User: The target is a DUF2384 domain-containing protein.

Target sequence: MNPIRYFRNVAVELVRLNSAREAAIVEAFTALEEHIPALASLAVQNIGERGRAAHWMSMHQRAFGGRSAYDLLADGDVDTVWDRLTGEDGAPVPRLSRAPSTDGPGG

Starting minibinder: NLFVKILRKKAEDLGADAVKIVIQYVKKKGPTEQMKKDQLKFLKKIRDLMKIVLAINEDDEGVDEKMKLLQKIMEKIVKILVDFIKKHA

Predicted starting complex, target first:
């Protein structure tokens, strides 16, 4: 068999697995919206859109000891996930929604 | 219990709406340092209230107490939201 045909099958299978992973990420966030809607709202508002918030929740993060936010929730630790999203003093926030830090008038 | 389930969901949705309202309000206003500090305090209060809501199970025990607690939580969410908006108007 031509070895290049083998790698066509590998590439097709990797695309299929990535699509399945993307669907699972969205389904997990849908469950978050169902069960802890304030946290889901915080994530969407601070990160900027639902798809990015869904990926953020599923990423393994150094701030969570190499685990995802869902791993912390499974341990009952809502506070660490919430505080990461709000940008506790000295912590960078994931964002598109962070308000500018300016000297300008508030209004 | 259907009454607890419905009111618990309303409290959860109110908390989610309060988070959205305050974050969008701060973005529109172009925040001062004090507004950013107050936003963090507001969001921590919402977190703590939502943790209480999460702990309320929906069985048929203690329904009146659960309903009263949920109503107090919703009133608290509205109060802290209104206080935030008034302070930074």
């Amino acid at each position: 068999m031509n070895p290049i045909r083998y790698f066509r099958n590998v590439a097709v299978e990797l695309v299929r697995l990535n699509s399945a992973r993307e669907a699972a990420i969205v389904e997990a966030f849908t469950a978050l919206e169902e069960h802890i809607p304030a946290l889901a709202s915080l994530a969407v508002q601070n990160i900027g859109e639902r798809g990015r918030a869904a990926h953020w929740m599923s990423m393994h993060q150094r701030a969570f000891g190499g685990r995802s936010a869902y791993d912390l929730l499974a341990d009952g630790d809502v506070d660490t996930v919430w505080d990461r999203l709000t940008g506790e003093d000295g912590a960078p926030v994931p964002r598109l929604s962070r308000a500018p830090s300016t000297d300008g008038p508030g209004g | 219990n259907l009454f607890v389930k419905i009111l618990r969901k309303k409290a959860e949705d109110l908390g989610a709406d309060a988070v959205k309202i305050v974050i969008q309000y701060v973005k529109k206003k172009g925040p001062t340092e004090q507004m950013k500090k107050d936003q963090l305090k507001f969001l921590k209060k919402i977190r703590d209230l939502m943790k209480i809501v999460l702990a309320i199970n929906e069985d048929d025990e203690g329904v009146d107490e659960k309903m009263k607690l949920l109503q107090k939580i919703m009133e608290k969410i509205v109060k802290i939201l209104v206080d935030f908006i008034k302070k930074h108007a």

All structures and binding changes here are computational predictions, not observations.

Would K51Y be expected to compromise the binder's hold on the target?

Expert: Yes, K51Y is predicted to compromise it severely. In the starting design, Lys51 on the binder's second helix lies against target Asp79 and forms a salt bridge with it. Tyrosine replaces the positive charge with a bulky neutral ring, and the candidate has no reliable bound structure. Losing the charge pair is a plausible cause. Lys51 stays.

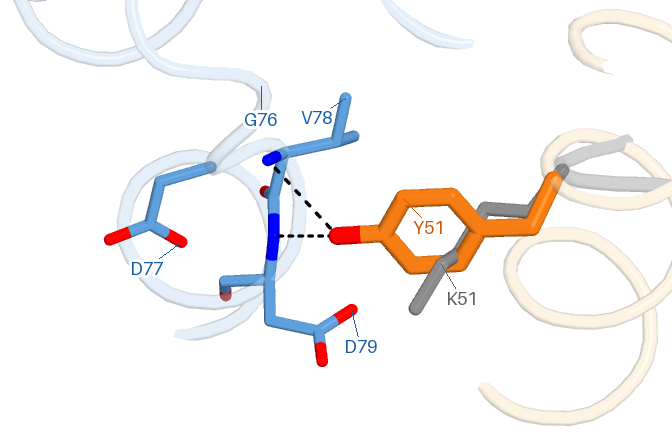
K51Y near target Val78 and Asp79, with the old side chain gray, the new one orange and target residues blue. Here and below, any dashes link polar atoms that lie close in one sampled model; some don't hold up in repeat predictions, and the text doesn't count them.

User: Rank L54D against the best design so far: which is predicted to bind more strongly?

Expert: The best design so far is predicted to bind more strongly, so L54D is dropped. Binder Leu54, on the second helix, rests against target Ile36, whereas aspartate makes no lasting contact. A new hydrogen bond from binder Lys9 to the backbone of target Glu34 apparently cannot make up for the lost hydrophobic packing.

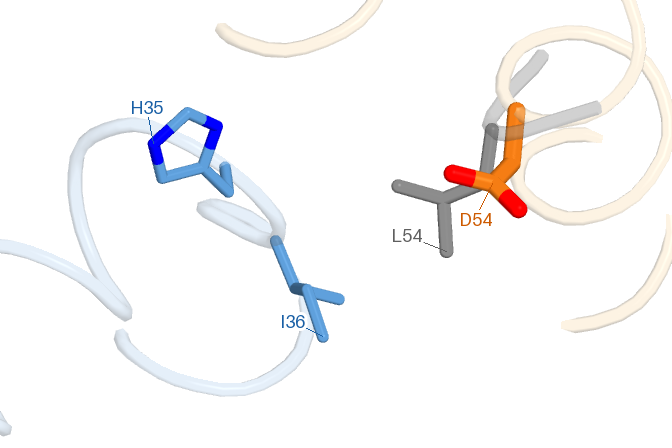
L54D beside target His35 and Ile36.

User: Is V19W/V26L expected to make the binder stickier?

Expert: No, V19W/V26L is predicted to be far less sticky and is discarded. On the binder's first helix, Val19 nestles against target Ser41, Leu42 and Trp82, while Val26 has no regular target contact. The candidate cannot be placed with confidence. Tryptophan may be too large for the valine's space, but the effects of the two mutations cannot be separated.

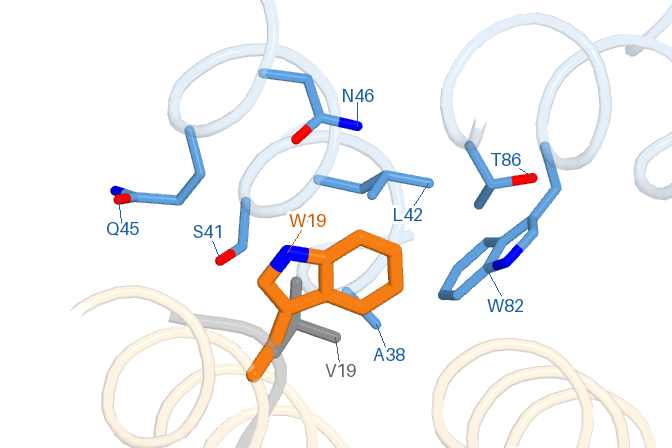
V19W laid onto the earlier design's pose, with target Ser41, Leu42 and Trp82.

User: How does K27R change predicted affinity?

Expert: K27R probably leaves modelled affinity unchanged. Lys27, on the binder's first helix, only grazes target Gln45, while arginine hydrogen-bonds to that residue's backbone. Such a bond may gain little over bonding to water. Lys27 is retained.

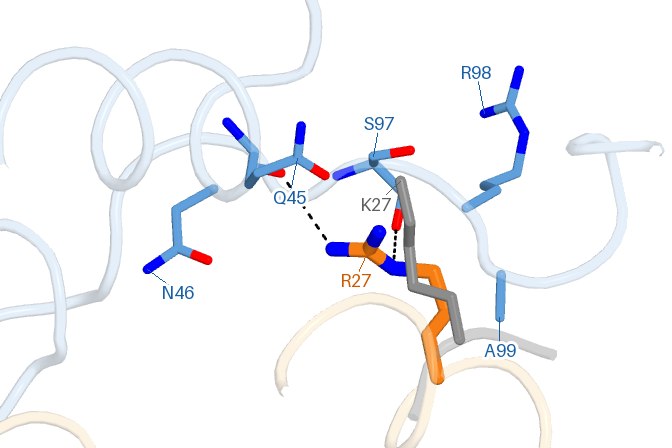
K27R near target Gln45 and Asn46.

User: Is the G15R candidate expected to bind worse?

Expert: Yes, G15R is predicted to bind worse and is set aside. Gly15, on the binder's first helix, makes marginal contact with target Ala38. With arginine the bound arrangement is uncertain. Its broad, charged tip may be awkward to accommodate there, though no contacts confirm this.

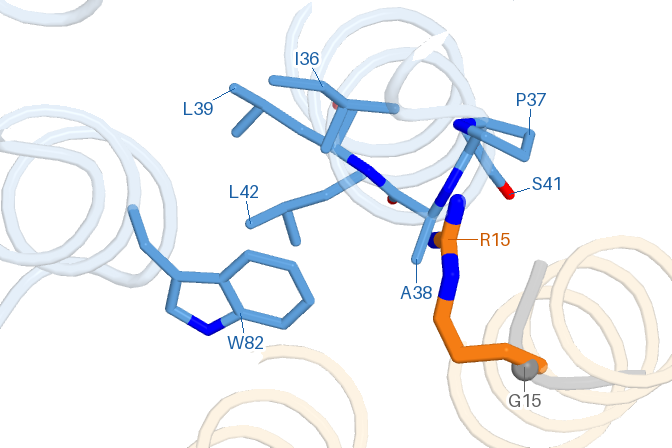
G15R laid onto the earlier design's pose, with target Pro37, Ala38 and Ser41.

User: Statement: L43F would impair predicted recognition of the target. True?

Expert: True, L43F is predicted to impair it greatly. Leu43, on the binder's second helix, fits against target Leu42 and Thr86 and has a backbone hydrogen bond with target Trp82. Phenylalanine yields no dependable pose. It is also hydrophobic, so size or shape is the likelier problem. Leu43 stays.

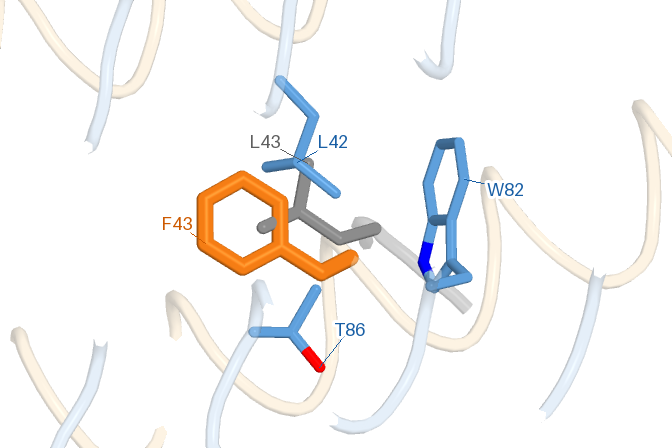
L43F with target Leu42, Trp82 and Thr86.

User: Would G15K/L40M likely compromise the modelled hold?

Expert: Unlikely; with G15K/L40M the predicted hold stays about the same. Binder Lys15 settles against target Ala38, which glycine only skimmed. On the binder's second helix, Met40 keeps leucine's contact with target Thr86 and adds target Glu88. Binder Lys44 also gains packing with target Glu88, and binder Met50 with target Ile36 and Val78. The extra contacts bring no evident advantage, and neither mutation is kept.

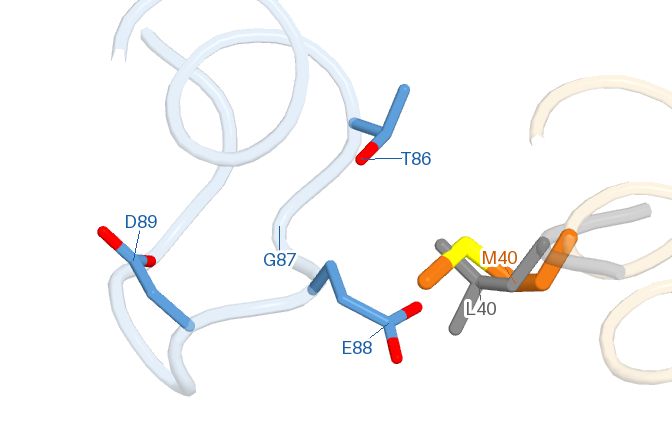
L40M beside target Thr86 and Glu88.

User: Rank L43Y against the best design so far: which has stronger predicted binding?

Expert: The best design so far is predicted to be far stronger, so L43Y is rejected. Binder Leu43 sits against target Leu42 and Thr86, but the tyrosine candidate has no trustworthy placement. Together with phenylalanine, this suggests that the site has little room for an aromatic ring.

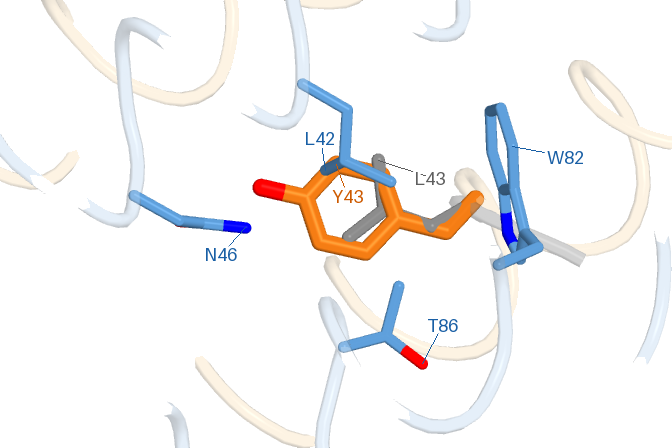
L43Y with target Leu42, Asn46, Trp82 and Thr86.

User: Is E75P likely to make the binder stickier in the predictions?

Expert: Yes, E75P is predicted to be stickier and becomes the best design so far. Position 75 is on the binder's third helix, where neither glutamate nor proline steadily contacts the target. Elsewhere, binder Lys9 gains a hydrogen bond to the backbone of target Glu34, and binder Lys44 gains packing against target Glu88. Proline usually disturbs helices and might shift the fold, or shedding a negative charge might suit this acidic site. The contacts do not settle the cause.

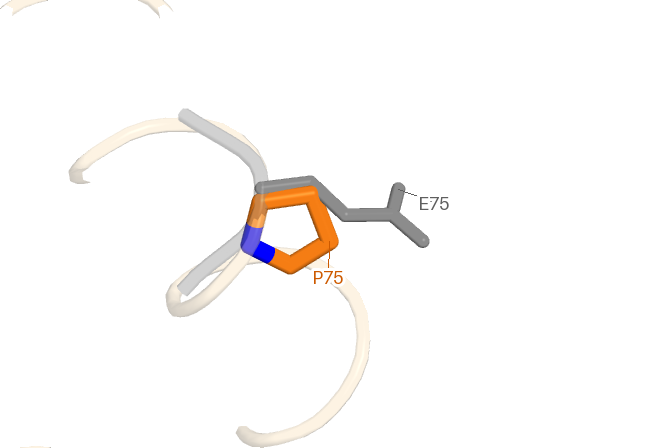
E75P, with no target residue close enough to be drawn.

User: How does K20H change computed affinity?

Expert: K20H probably lowers computed affinity, so it is not kept. Lys20, on the binder's first helix, lies along target Gln45. Histidine preserves that packing and adds a hydrogen bond to it, while binder Lys51 gains contact with target Val78. These gains do not explain the decline; losing lysine's charge or flexibility may matter.

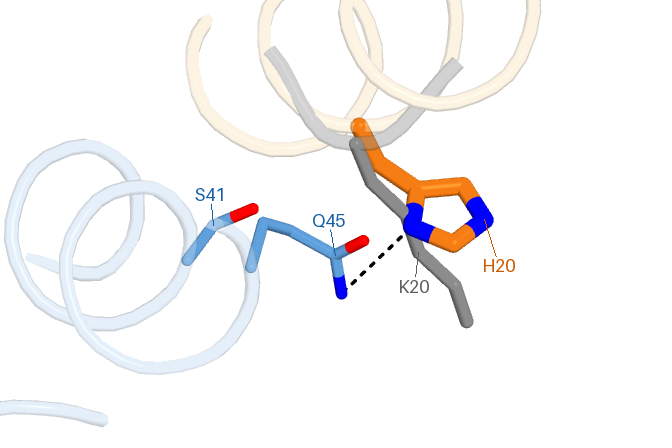
K20H near target Ser41 and Gln45.

User: Is the R47D candidate predicted to bind worse?

Expert: Yes, R47D is predicted to bind far worse. Arg47, on the binder's second helix, presses against target Asp79 and Trp82 and forms salt bridges with target Asp79 and Asp83. With aspartate, no credible complex emerges. A short, negative side chain would presumably give up the packing and repel those acidic partners. Arg47 stays.

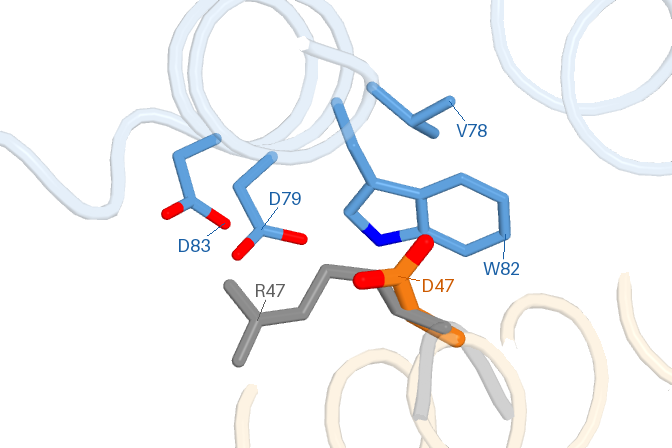
R47D laid onto the earlier design's pose, with target Asp79, Trp82 and Asp83.

User: Statement: K9R/D13H would impair modelled recognition. True?

Expert: Not true; predicted recognition stays steady with K9R/D13H. On the binder's first helix, Arg9 only brushes target Glu34, losing lysine's hydrogen bond to its backbone, and His13 meets target Pro37 as faintly as aspartate did. Binder Lys44 also loses its packing against target Glu88. These contacts may be dispensable, or the mutations may offset each other. Neither is carried forward.

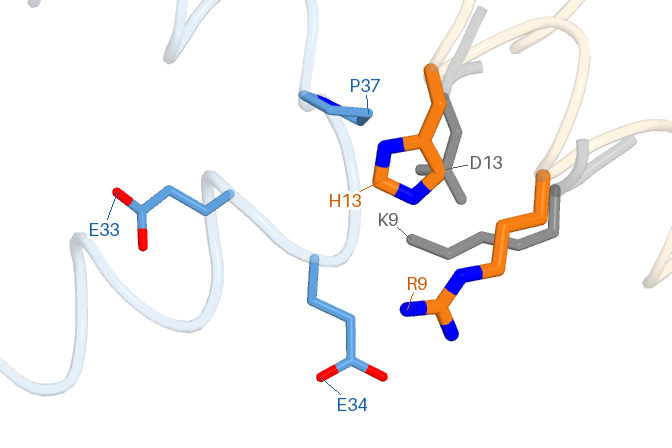
K9R/D13H near target Glu33, Glu34 and Pro37.

User: Would G15L be expected to compromise the hold?

Expert: Unlikely; G15L is predicted to tighten it, and joins E75P in the best design so far. Binder Leu15 only grazes target Ala38, as glycine did, but binder Leu43 and Met50 now both lean against target Trp82. Binder Lys44 loses its packing and salt bridge with target Glu88. Leucine favors a helix much more than glycine does, so it may steady the binder and help seat it around the target's tryptophan.

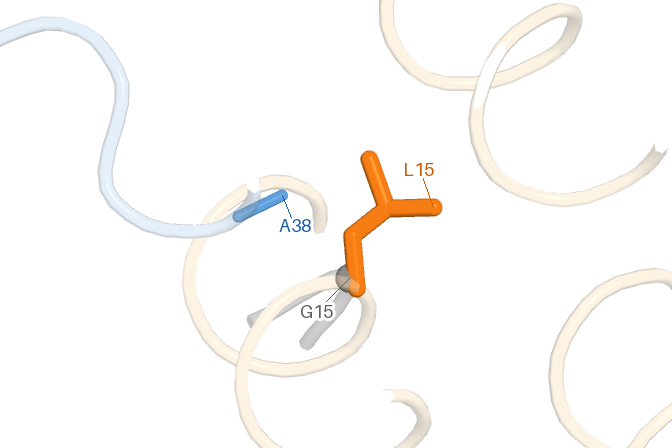
G15L beside target Ala38.

User: Rank L15I against the best design so far: which is modelled to bind more strongly?

Expert: The best design so far binds more strongly than L15I in the predictions. Binder Ile15 makes fuller contact with target Ala38 than leucine does, so the contacts do not account for the loss. Isoleucine branches close to the backbone and may sit less comfortably in this helix. Leu15 stays.

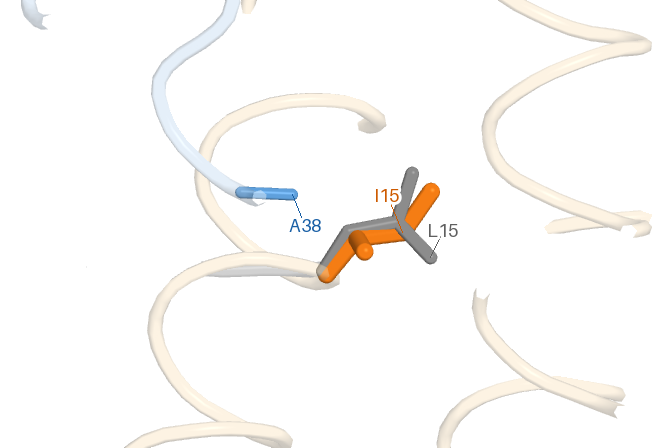
L15I beside target Ala38.

User: Is A16L/L43N expected to make the binder stickier?

Expert: No, A16L/L43N is predicted to be much less sticky and is dropped. Ala16, on the binder's first helix, tucks against target Pro37 and has a backbone hydrogen bond with target Ser41. Binder Leu43 contacts target Leu42, Trp82 and Thr86. The candidate's pose is unresolved. Leucine could crowd the alanine's space, and polar asparagine could spoil hydrophobic packing; either or both may be responsible.

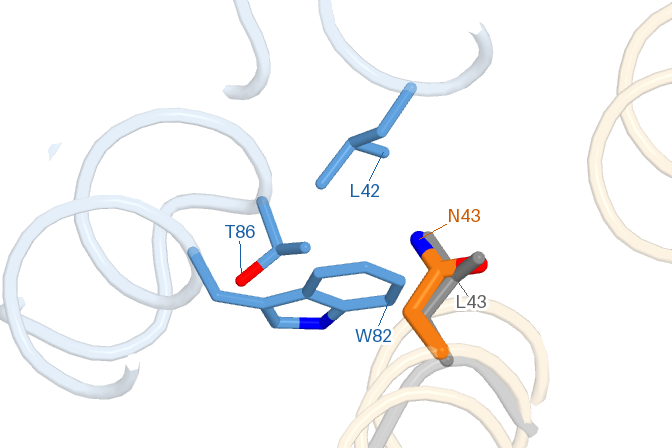
L43N laid onto the earlier design's pose, with target Leu42, Trp82 and Thr86.

User: How does L40F change predicted affinity?

Expert: L40F probably leaves predicted affinity where it is. Binder Leu40 rests against target Thr86, while phenylalanine lies against target Glu88 instead. This looks like an even trade at a tolerant position, and Leu40 is retained.

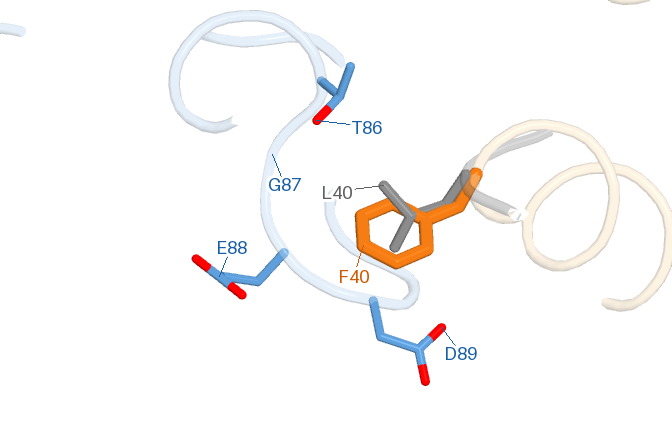
L40F near target Thr86 and Glu88.

User: Is the L15A/K20P candidate expected to bind worse?

Expert: Yes, L15A/K20P is predicted to bind worse and is not adopted. Binder Ala15 keeps the faint contact with target Ala38, and binder Pro20 still meets target Gln45. Binder Met50 gains contact with target Ile36, while binder Glu12 loses its packing with target Pro37. Proline may distort the first helix, but removing the binder's Leu15 could also contribute.

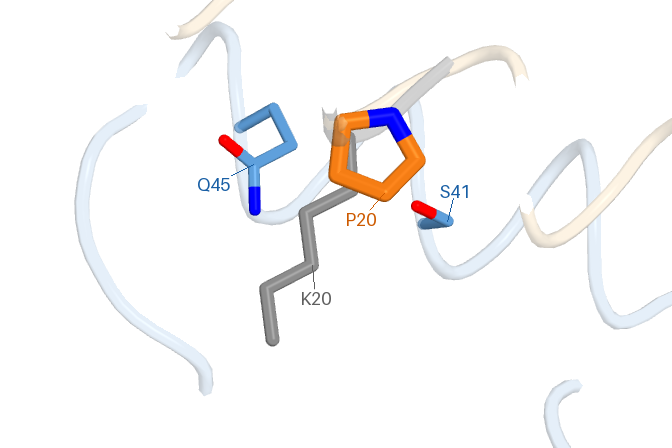
K20P near target Ser41 and Gln45.

User: Statement: E12Q/I77T would impair predicted recognition. True?

Expert: Not true; E12Q/I77T is predicted to improve recognition, and both mutations enter the best design so far. On the binder's first helix, Gln12 keeps glutamate's contact with target Pro37 and adds a hydrogen bond to the backbone of target His35. Binder position 77, on the third helix, has no stable target contact before or after. A neutral amide that can donate hydrogen bonds may suit the area near target Glu33 and Glu34, but neither mutation is tested alone, so neither can take the credit.

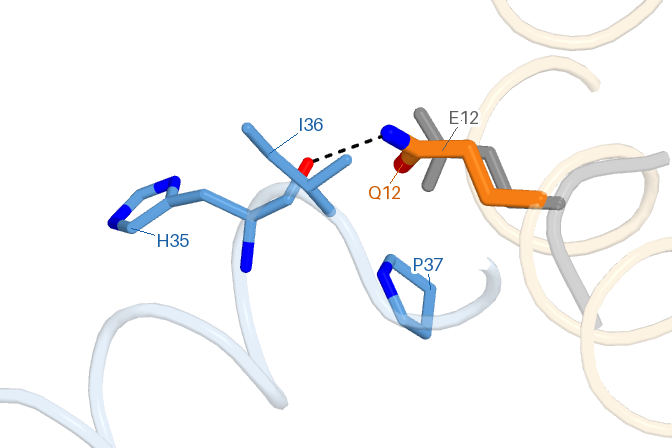
E12Q with target His35, Ile36 and Pro37.

User: Would L40K likely compromise the modelled hold?

Expert: Unlikely; the predicted hold with L40K is about the same. Binder Lys40 exchanges leucine's packing against target Thr86 for glancing contacts with target Thr86, Gly87 and Glu88. No salt bridge appears despite the nearby acid. The position again seems permissive, and Leu40 stays.

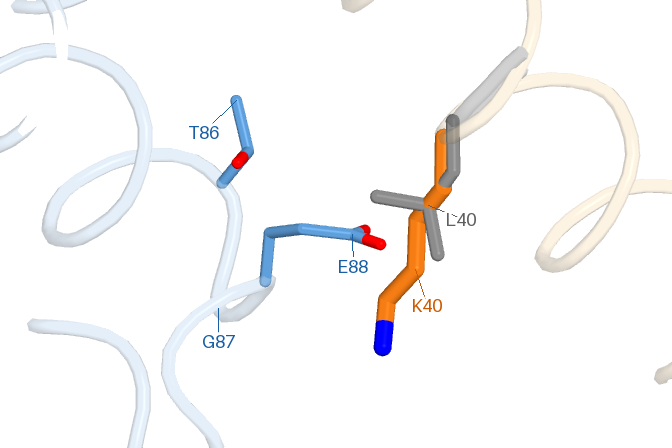
L40K near target Thr86, Gly87 and Glu88.

User: Which design is best overall?

Expert: The design carrying E12Q/G15L/E75P/I77T is predicted to bind far better than the starting minibinder, and its interface is modelled with confidence.

Final sequence: NLFVKILRKKAQDLLADAVKIVIQYVKKKGPTEQMKKDQLKFLKKIRDLMKIVLAINEDDEGVDEKMKLLQKIMPKTVKILVDFIKKHA

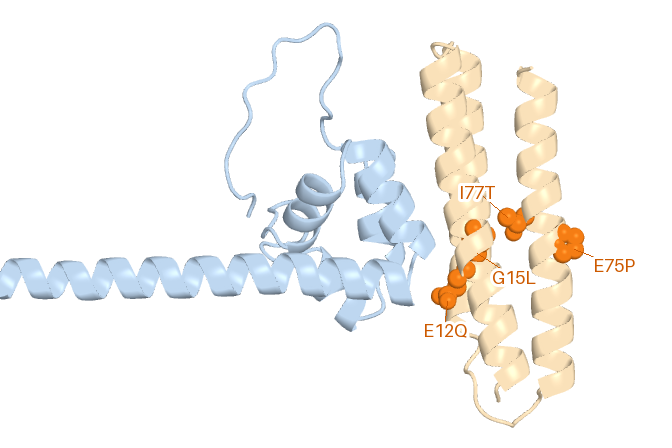
The whole final complex, with the target pale blue, the binder pale orange and the side chains of E12Q/G15L/E75P/I77T as orange spheres.

User: What does this target want from a binder?

Expert: The predictions favor nonaromatic hydrophobic side chains around target Leu42 and Trp82, supplied by binder Val19, Leu43, Ile46 and Met50, with binder Leu54 covering target Ile36. Beside that patch they favor long, positive side chains: binder Arg47 pairs with target Asp79 and Asp83, and binder Lys51 with target Asp79.

Along the binder's first helix, the favored design has a small Ala16 against target Pro37, and Lys20, Ile23, Gln24 and Lys27 around target Gln45. Binder Lys9 and Gln12 hydrogen-bond to the target backbone at Glu34 and His35, though the predicted gain with Gln12 is seen only alongside binder Thr77. Leucine is the best residue tried at binder position 15, and like binder Pro75 it seems to help indirectly. Binder position 40 accepts varied side chains without evident benefit.

On the binder, the predictions argue against aromatic rings at 43 or 51, aspartate at 47 or 54, arginine or isoleucine at 15, and histidine at 20. Extra bulk at 16 or 19, proline at 20 and asparagine at 43 are also suspect, although each appears only with another mutation. Above all, the predictions favor preserving the hydrophobic fit and the positive charges beside it over simply adding contacts.